# Editing an antibody against SdhE

A tryptophan stood out at the modelled binding site of the FAD assembly factor SdhE, from an unclassified Candidatus Kentron, offering both a broad ring and a hydrogen-bond donor. The binder was an antibody Fv. All structures and binding effects described here were computed, not measured.

Target sequence: MNEYAKLEWRCRRGMRELDLLLGRFLKSQYNSLTDVDRDLFTQFLEEPNEKIMACLLGNAIPDDRYTDLIERIRAHGVVAST

Starting antibody: VH: QVQLQESGPGLVKPSETLSLTCTVSGFSFSGYSWHWVRQAPGKGLEWLGVILDEENPFYNTPFTSRLTISVDTSKNQFSLKLSSVTAADTAVYYCARITQQGETHWGQGTLVTVSS VL: EIVLTQSPDFQSVTPKEKVTITCRASQSVRSYLHWYQQKPDQSPKLLIKHASTLDSGIPSRFSGSGSGTDFTLTINSLEAEDAATYYCQQDYGDDETFGQGTKLEIK

Structure prediction before any mutation:
């Protein structure tokens, strides 16, 4: 099972808004990510769902290493609010 | 608490099919990856394959012609079938569950001996 | 197939000393490298995920480092309970593979 398929499965957290945000980001940005960015995304996906939600959908202050990644996920994981 | 338990015959004859079941207590199959790993006596660990929460198995390449991994959600079980066994298939067989977050849970393992 | 080669195969160590185990991959696995501990007659136990992240409940004397092809597991102050066989494992390739194992014994 290739990396994209593994990451696609790992983005399915069972939470509609989170699944849409992570899934759309992965689909649109995977090919443009560097290996470092992909590894950082993999590490981010190891965080608990509530932490991921708080960082992406709420106001939690991210770990410094995730700041740019989180901005990219928010920018490219289109939210239905538009 | 997740508990995984391997079960099946401890002795299998050469050329026959090794069949094992992993019984999982207390939850749904979705949201997890389900692995089979084996360890020949005195040897290291060998990954056999995985099935995702949707019945999508992926097999270690040397085993693709002999290995079947399947799920029976009505019995809370996932299964391994390894056809055409030889003495080289003698091992302790483990089932394991891994979450999207990388948490792992392993069964206790069951020894299967291939002998005439 | 991505082959993982561990070094050493066996090491006899004194308590409280620092232990280093290496794992080299035949091709890059980036950070998809994990470390397991296995005691006799027990199931493997995850120690380190994605090269350097300690699994929940693992003592801080364990650490992992590396990326690409060269990885290290370190036990900074060995305790008697750390006598076990250690495996690196990769899941970057289509087939997951384990290293051949490193057995640690107490002197």
């Amino acid at each position: 099972m290739n990396e994209y398929a593994k990451l696609e499965w790992r983005c399915r957290r069972g939470m509609r808004e989170l699944d849409l945000l992570l899934g759309r980001f992965l689909k649109s940005q995977y090919n443009s990510l560097t290996d470092v960015d992909r590894d950082l995304f993999t590490q981010f996906l190891e965080e608990p769902n509530e932490k991921i939600m708080a960082c992406l959908l709420g106001n939690a202050i991210p770990d410094d290493r995730y700041t740019d990644l989180i901005e990219r996920i928010r920018a490219h994981g289109v939210v239905a609010s538009t | 608490q997740v508990q995984l338990q391997e079960s099946g015959p401890g002795l299998v004859k050469p050329s026959e099919t090794l069949s094992l079941t992993c019984t999982v207590s207390g939850f749904s199959f979705s949201g997890y990856s389900w692995h089979w790993v084996r360890q020949a006596p005195g040897k290291g660990l060998e990954w056999l394959g995985v099935i995702l929460d949707e019945e999508n198995p992926f097999y270690n390449t040397p085993f693709t012609s002999r290995l079947t991994i399947s799920v029976d959600t009505s019995k809370n079980q996932f299964s391994l079938k390894l056809s055409s066994v030889t003495a080289a298939d003698t091992a302790v067989y483990y089932c394991a569950r891994i979450t999207q977050q990388g948490e792992t849970h392993w069964g206790q393992g069951t020894l299967v001996t291939v002998s005439s | 197939e991505i082959v993982l080669t561990q070094s050493p195969d066996f090491q006899s160590v004194t308590p409280k000393e620092k232990v280093t185990i290496t794992c080299r991959a035949s091709q890059s696995v980036r950070s998809y490298l994990h470390w397991y501990q296995q005691k006799p007659d027990q199931s493997p136990k995850l120690l380190i995920k994605h090269a350097s992240t300690l699994d929940s409940g693992i003592p801080s004397r364990f650490s992992g480092s590396g990326s690409g092809t060269d990885f290290t597991l370190t036990i900074n102050s060995l305790e008697a309970e750390d006598a076990a066989t250690y495996y690196c494992q990769q899941d970057y390739g289509d087939d997951e593979t384990f290293g051949q194992g490193t057995k640690l014994e107490i002197k």

Numbering ran sequentially along each chain rather than following an antibody scheme. Initially, the heavy-chain loops gathered around target Trp9 and Met1, while the light-chain loops met target Lys6, Thr42 and an acidic surface formed by Glu3, Asp35, Asp39 and Glu46. Each step edited the template, meaning the best design so far.

## Step 1

Changing heavy-chain serine 33 to alanine and light-chain aspartate 94 to valine was predicted to disfavor binding. The serine had rested against target Trp9, and the aspartate had shared a backbone hydrogen bond with target Met1. The variant could not be placed reliably, leaving the cause unclear and the template unchanged.

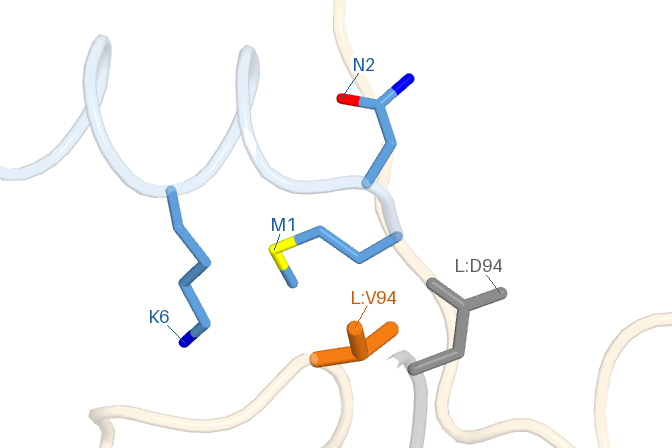
Light-chain aspartate 94 to valine near target Met1, Asn2 and Lys6, with the old side chain gray, the new one orange and target residues blue. The close-ups each come from a single predicted structure, whose polar contacts are dashed; the description keeps to bonds found in a majority of the models.

## Step 2

Heavy-chain glycine 31 to asparagine with heavy-chain aspartate 53 to asparagine was a neutral change in the prediction, and was not kept. Position 31 still only grazed target Trp9. Position 53 lost its hydrogen bond to that residue, suggesting the bond was dispensable in this setting.

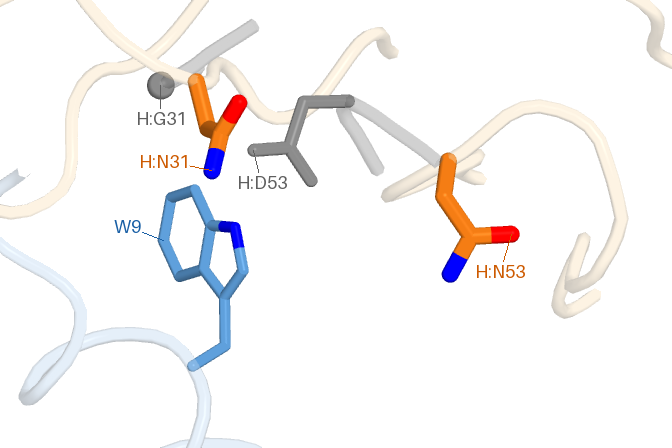
Heavy-chain aspartate 53 and glycine 31, each changed to asparagine, beside target Trp9.

## Step 3

With heavy-chain aspartate 53 to tryptophan and light-chain aspartate 94 to valine, the variant was expected to bind more weakly than the template, which stayed. The aspartates had hydrogen-bonded to target Trp9 and the Met1 backbone, respectively. No dependable complex emerged, so crowding by the bulky new ring was only a possibility.

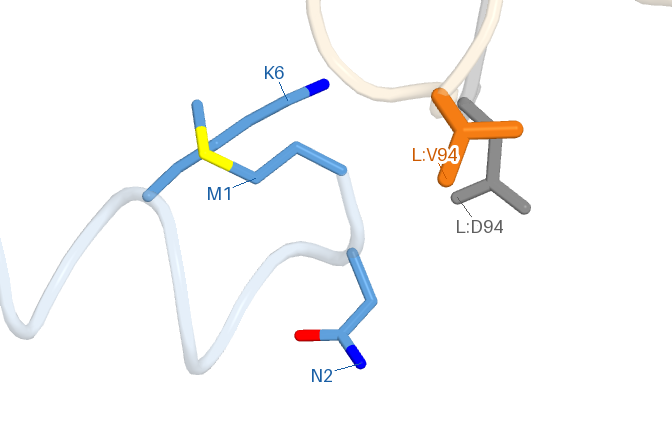
Light-chain aspartate 94 to valine, overlaid on the template's pose, near target Met1, Asn2 and Lys6.

## Step 4

After light-chain arginine 30 to glutamate and light-chain histidine 50 to lysine, the antibody was predicted to associate less readily, and both edits were dropped. The arginine had formed salt bridges with target Glu3, Asp35 and Asp39, while the histidine had touched target Thr42 and hydrogen-bonded to Glu46. The new arrangement was uncertain, but a glutamate facing those acids would plausibly be repelled.

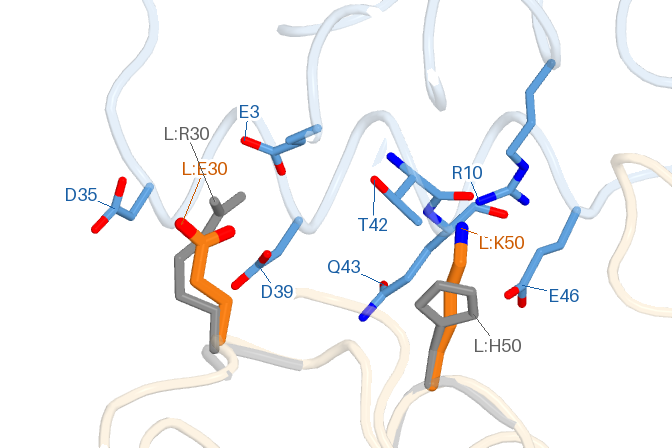
Light-chain arginine 30 to glutamate and histidine 50 to lysine, overlaid on the template's pose, near target Glu3, Asp35, Asp39 and Glu46.

## Step 5

Heavy-chain aspartate 53 to alanine and heavy-chain glutamine 100 to tyrosine together disfavored modelled binding, so the template stood. Both original residues had engaged target Trp9, and the glutamine had also contacted target Arg10 and hydrogen-bonded to the Arg12 backbone. Tyrosine may have been a poor substitute for that flexible amide, though no trustworthy structure showed it.

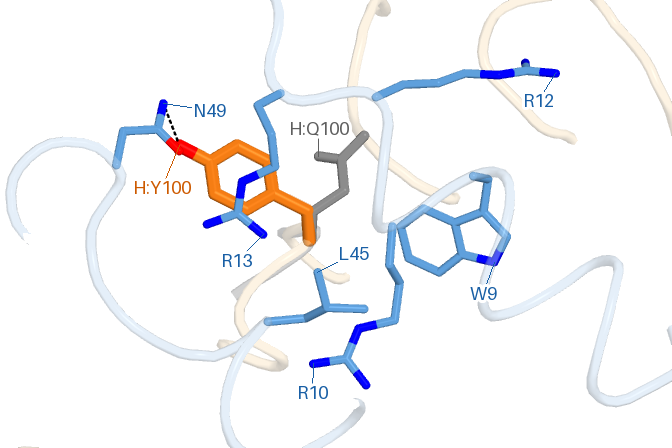
Heavy-chain glutamine 100 to tyrosine among target Trp9, Arg10, Arg12 and Arg13.

## Step 6

Heavy-chain glutamine 101 to lysine with light-chain arginine 30 to leucine was a predicted setback and was discarded. The glutamine had lain against target Arg13 and hydrogen-bonded to Asn49. The new contacts were unresolved, but charge offered possible explanations: lysine could repel target Arg13, and leucine could not replace the arginine's salt bridges.

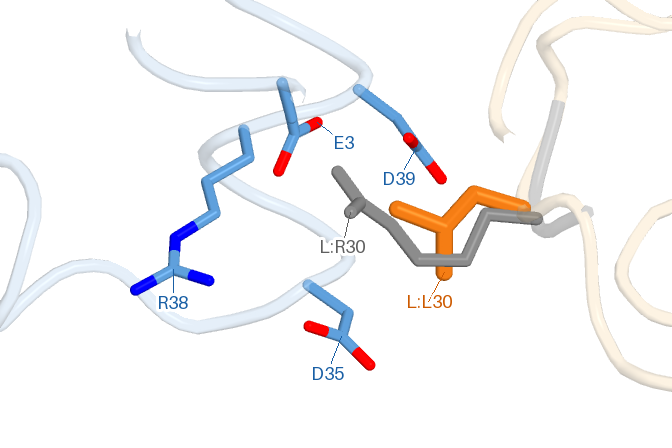
Light-chain arginine 30 to leucine, overlaid on the template's pose, near target Glu3, Asp35, Arg38 and Asp39.

## Step 7

Heavy-chain tyrosine 32 to phenylalanine and light-chain histidine 50 to aspartate gave a binder predicted to be about as good as the template, which was retained. Either heavy-chain ring only brushed target Trp9. The aspartate gave up the histidine's contacts with target Thr42 and Glu46, and the antibody shifted.

Light-chain Arg30 lost its salt bridge to target Glu3, while heavy-chain Asp53 traded its bond to target Trp9 for a salt bridge with Arg12. New packing against target Met1 and Ala5 may have helped offset the losses.

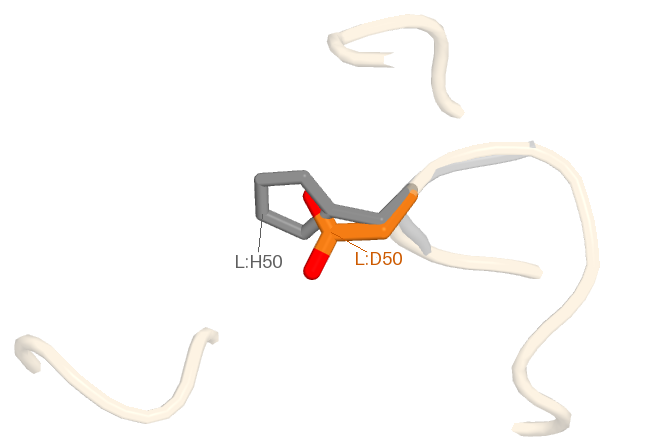
Light-chain histidine 50 to aspartate, with the old binder overlaid on the new pose and no target residue near enough to draw.

## Step 8

With heavy-chain tyrosine 32 to alanine and light-chain tyrosine 32 to phenylalanine, the antibody was predicted to associate far more readily, and it became the template. The heavy-chain position remained at the fringe of target Trp9. The light-chain tyrosine had hydrogen-bonded to target Glu3 and Thr42; phenylalanine, lacking the hydroxyl, instead packed against Thr42, which light-chain His50 ceased to do.

A nonpolar ring may have suited threonine's methyl group, since burying a hydroxyl costs its bonds to water. Neither edit was tested alone, however, so the gain belonged to the pair.

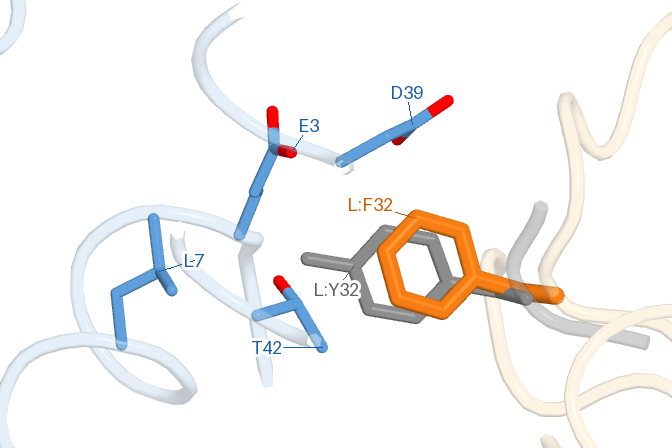
Light-chain tyrosine 32 to phenylalanine among target Glu3, Leu7, Asp39 and Thr42.

## Step 9

Heavy-chain glycine 31 to asparagine and heavy-chain aspartate 53 to asparagine, repeated on the new template, disfavored predicted binding and were dropped. Heavy-chain Asn31 skimmed target Trp9, Arg12 and Arg13. Heavy-chain Asn53 kept the hydrogen bond to target Trp9 but lost the packing that aspartate made in this template. That loss may explain why a previously neutral pair now carried a cost.

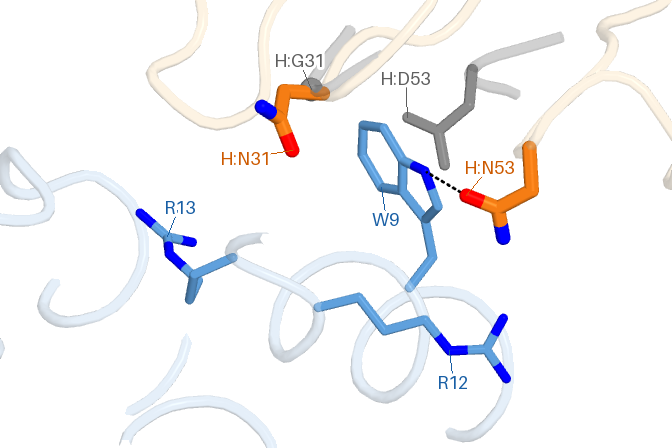
Heavy-chain aspartate 53 and glycine 31, each changed to asparagine, near target Trp9, Arg12 and Arg13.

## Step 10

Light-chain arginine 30 to tyrosine with light-chain histidine 50 to tyrosine was a large computed setback, leaving the template in place. The original residues had bonded to target Glu3, Asp35, Asp39 and Glu46. No convincing placement was found for the variant, but removing positive charge from this acidic surface probably contributed.

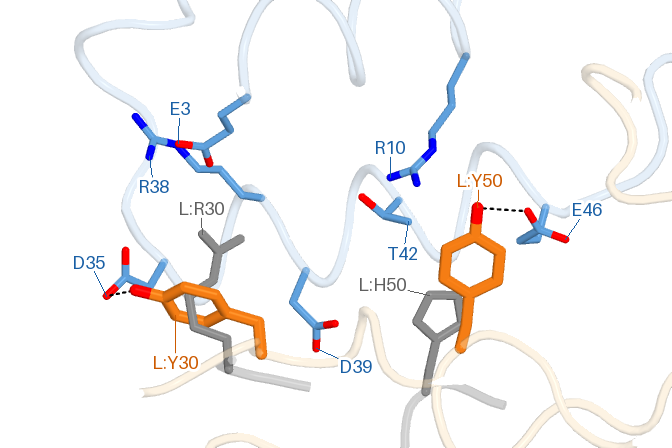
Light-chain arginine 30 and histidine 50, each changed to tyrosine, near target Glu3, Asp35, Asp39 and Glu46.

## Step 11

Heavy-chain serine 33 to alanine and light-chain tyrosine 92 to isoleucine produced a binder predicted to be stronger, which became the template. Alanine preserved serine's packing against target Trp9. Isoleucine kept the backbone hydrogen bond to target Lys6 and added packing against Glu3, perhaps fitting along that residue's carbon stem. Either edit could have supplied the gain.

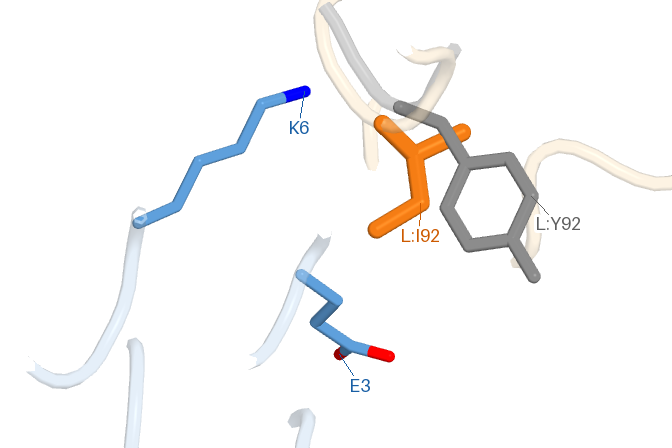
Light-chain tyrosine 92 to isoleucine beside target Glu3 and Lys6.

## Step 12

After light-chain phenylalanine 32 to asparagine and light-chain glycine 93 to valine, the antibody was expected to associate far less readily and was set aside. The small, polar asparagine lost the ring's contact with target Thr42. Valine retained the backbone bond to target Lys6, but neighboring light-chain Ile92 lost its own, possibly through strain in the loop. Light-chain Arg30 also lost its salt bridge to target Asp35, and added heavy-chain packing did not compensate.

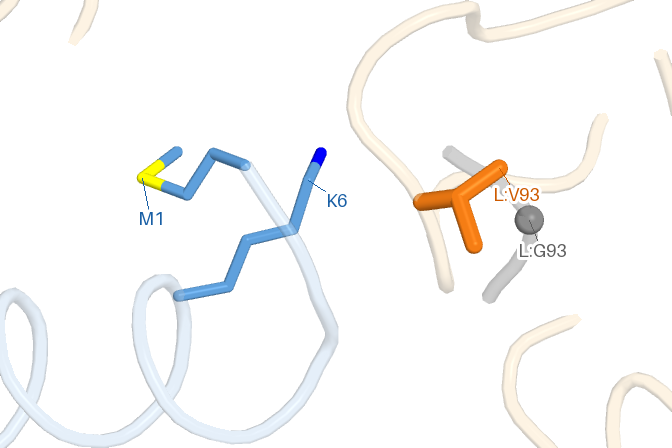
Light-chain glycine 93 to valine near target Met1 and Lys6.

## Step 13

Heavy-chain alanine 33 to serine and light-chain phenylalanine 32 to isoleucine were computed to disfavor binding, and neither was kept. They still packed against target Trp9 and Thr42, respectively. The cost may have arisen nearby: light-chain Arg30 lost its bridge to target Asp35 and approached positively charged Arg38, while light-chain Ile92 lost its bond to target Lys6.

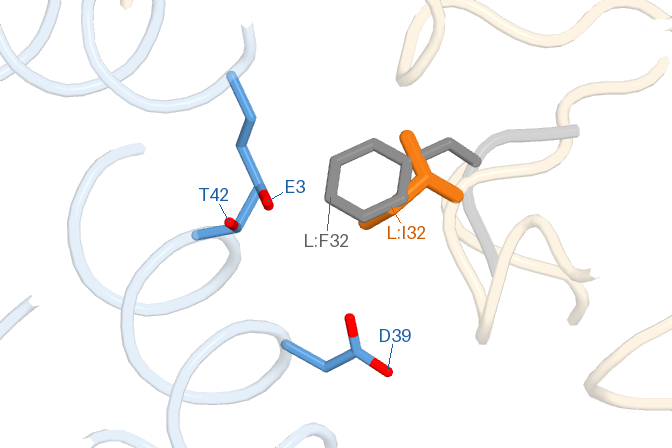
Light-chain phenylalanine 32 to isoleucine near target Glu3, Asp39 and Thr42.

## Step 14

Heavy-chain leucine 52 to phenylalanine with light-chain aspartate 91 to glutamine was a large predicted setback, so the template remained. Leucine had spanned target Met1 and Trp9, whereas phenylalanine reached only Trp9. Glutamine preserved the backbone bond to target Lys6, but light-chain Ile92 and Asp94 lost their contacts with target Glu3, Lys6 and Met1. The larger side chains may have disturbed the fit around the target's amino terminus.

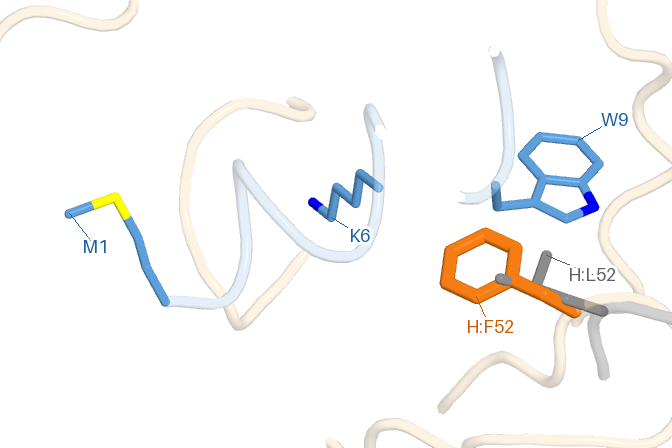
Heavy-chain leucine 52 to phenylalanine among target Met1, Lys6 and Trp9.

## Step 15

Heavy-chain aspartate 53 to tyrosine and heavy-chain glutamine 100 to aspartate gave a far weaker predicted binder, which was discarded. Tyrosine made no lasting contact where aspartate had held target Trp9. Heavy-chain Asp100 still touched that ring but lost the hydrogen bonds to the target backbone at Trp9 and Arg12, plausibly because aspartate is shorter and lacks an amide donor. Light-chain Ile92 also lost its bond to target Lys6.

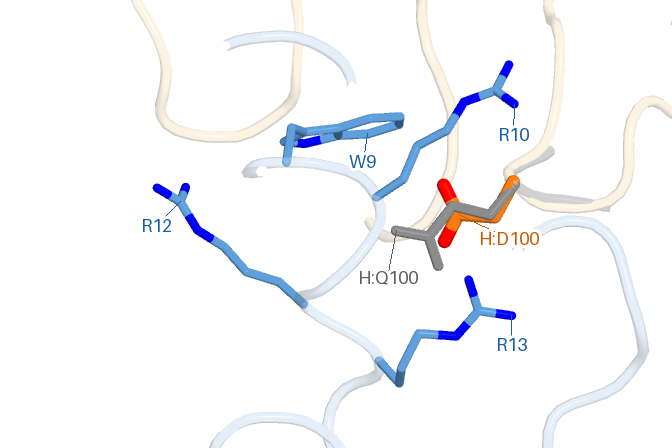
Heavy-chain glutamine 100 to aspartate among target Trp9, Arg10, Arg12 and Arg13.

## Step 16

With light-chain isoleucine 92 to glycine and light-chain aspartate 94 to valine, the antibody was modelled to associate far less readily, and the template held. Valine maintained the backbone bond to target Met1. Glycine lost both the packing against target Glu3 and the bond to Lys6, perhaps by loosening the loop, although removing aspartate's charge could also have mattered.

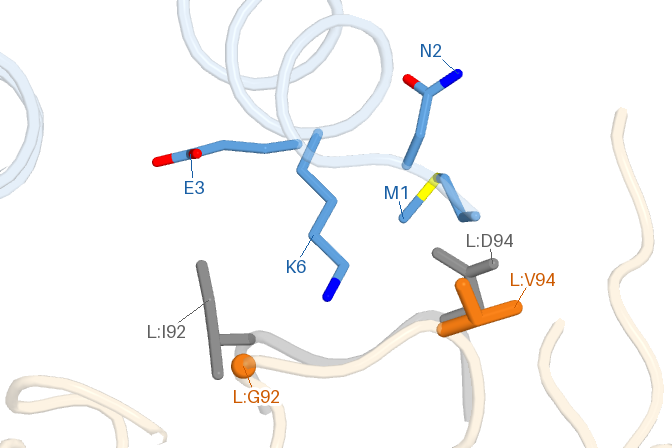
Light-chain aspartate 94 to valine and isoleucine 92 to glycine near target Met1, Asn2, Glu3 and Lys6.

## The resulting design

The best design came from step 11, and its predicted binding was far better than the start's, with a confidently modelled interface. It carried heavy-chain tyrosine 32 to alanine and serine 33 to alanine, plus light-chain tyrosine 32 to phenylalanine and tyrosine 92 to isoleucine.

Final antibody: VH: QVQLQESGPGLVKPSETLSLTCTVSGFSFSGAAWHWVRQAPGKGLEWLGVILDEENPFYNTPFTSRLTISVDTSKNQFSLKLSSVTAADTAVYYCARITQQGETHWGQGTLVTVSS VL: EIVLTQSPDFQSVTPKEKVTITCRASQSVRSFLHWYQQKPDQSPKLLIKHASTLDSGIPSRFSGSGSGTDFTLTINSLEAEDAATYYCQQDIGDDETFGQGTKLEIK

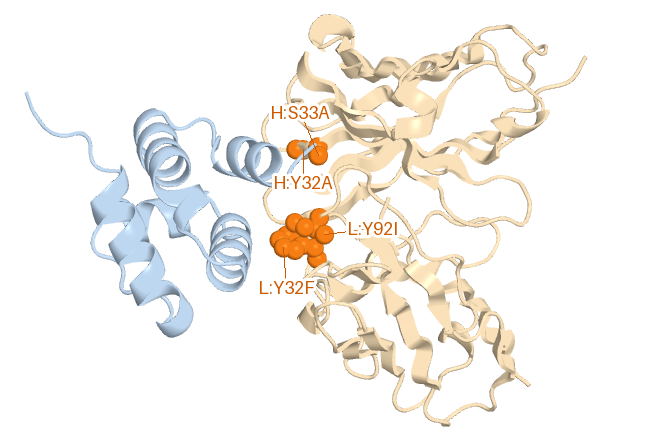
The whole final complex, with the target pale blue, the binder pale orange and side chains differing from the start as orange spheres.

## What this target wanted

Around target Trp9 and Met1, the predictions favored compact packing from heavy-chain Ala33 and Leu52, supported by Phe58. Heavy-chain Asp53 supplied a short hydrogen-bond acceptor, and Gln100 an amide that reached the target backbone.

Along the acidic surface, they favored positive light-chain Arg30, with light-chain His50 bonding to target Glu46 and nonpolar, aromatic light-chain Phe32 against target Thr42. Light-chain residues 91 to 94 held target Lys6 and Met1 through their backbones, while branched Ile92 in that loop met target Glu3.

The predictions disfavored variants that removed the charge at light-chain 30, lost the ring at light-chain 32, put aromatic bulk at heavy-chain 52 or 53, replaced heavy-chain Gln100, or introduced light-chain Gln91, Gly92, Val93 or Val94. Because every edit came paired with another, these preferences for individual positions remained inferences.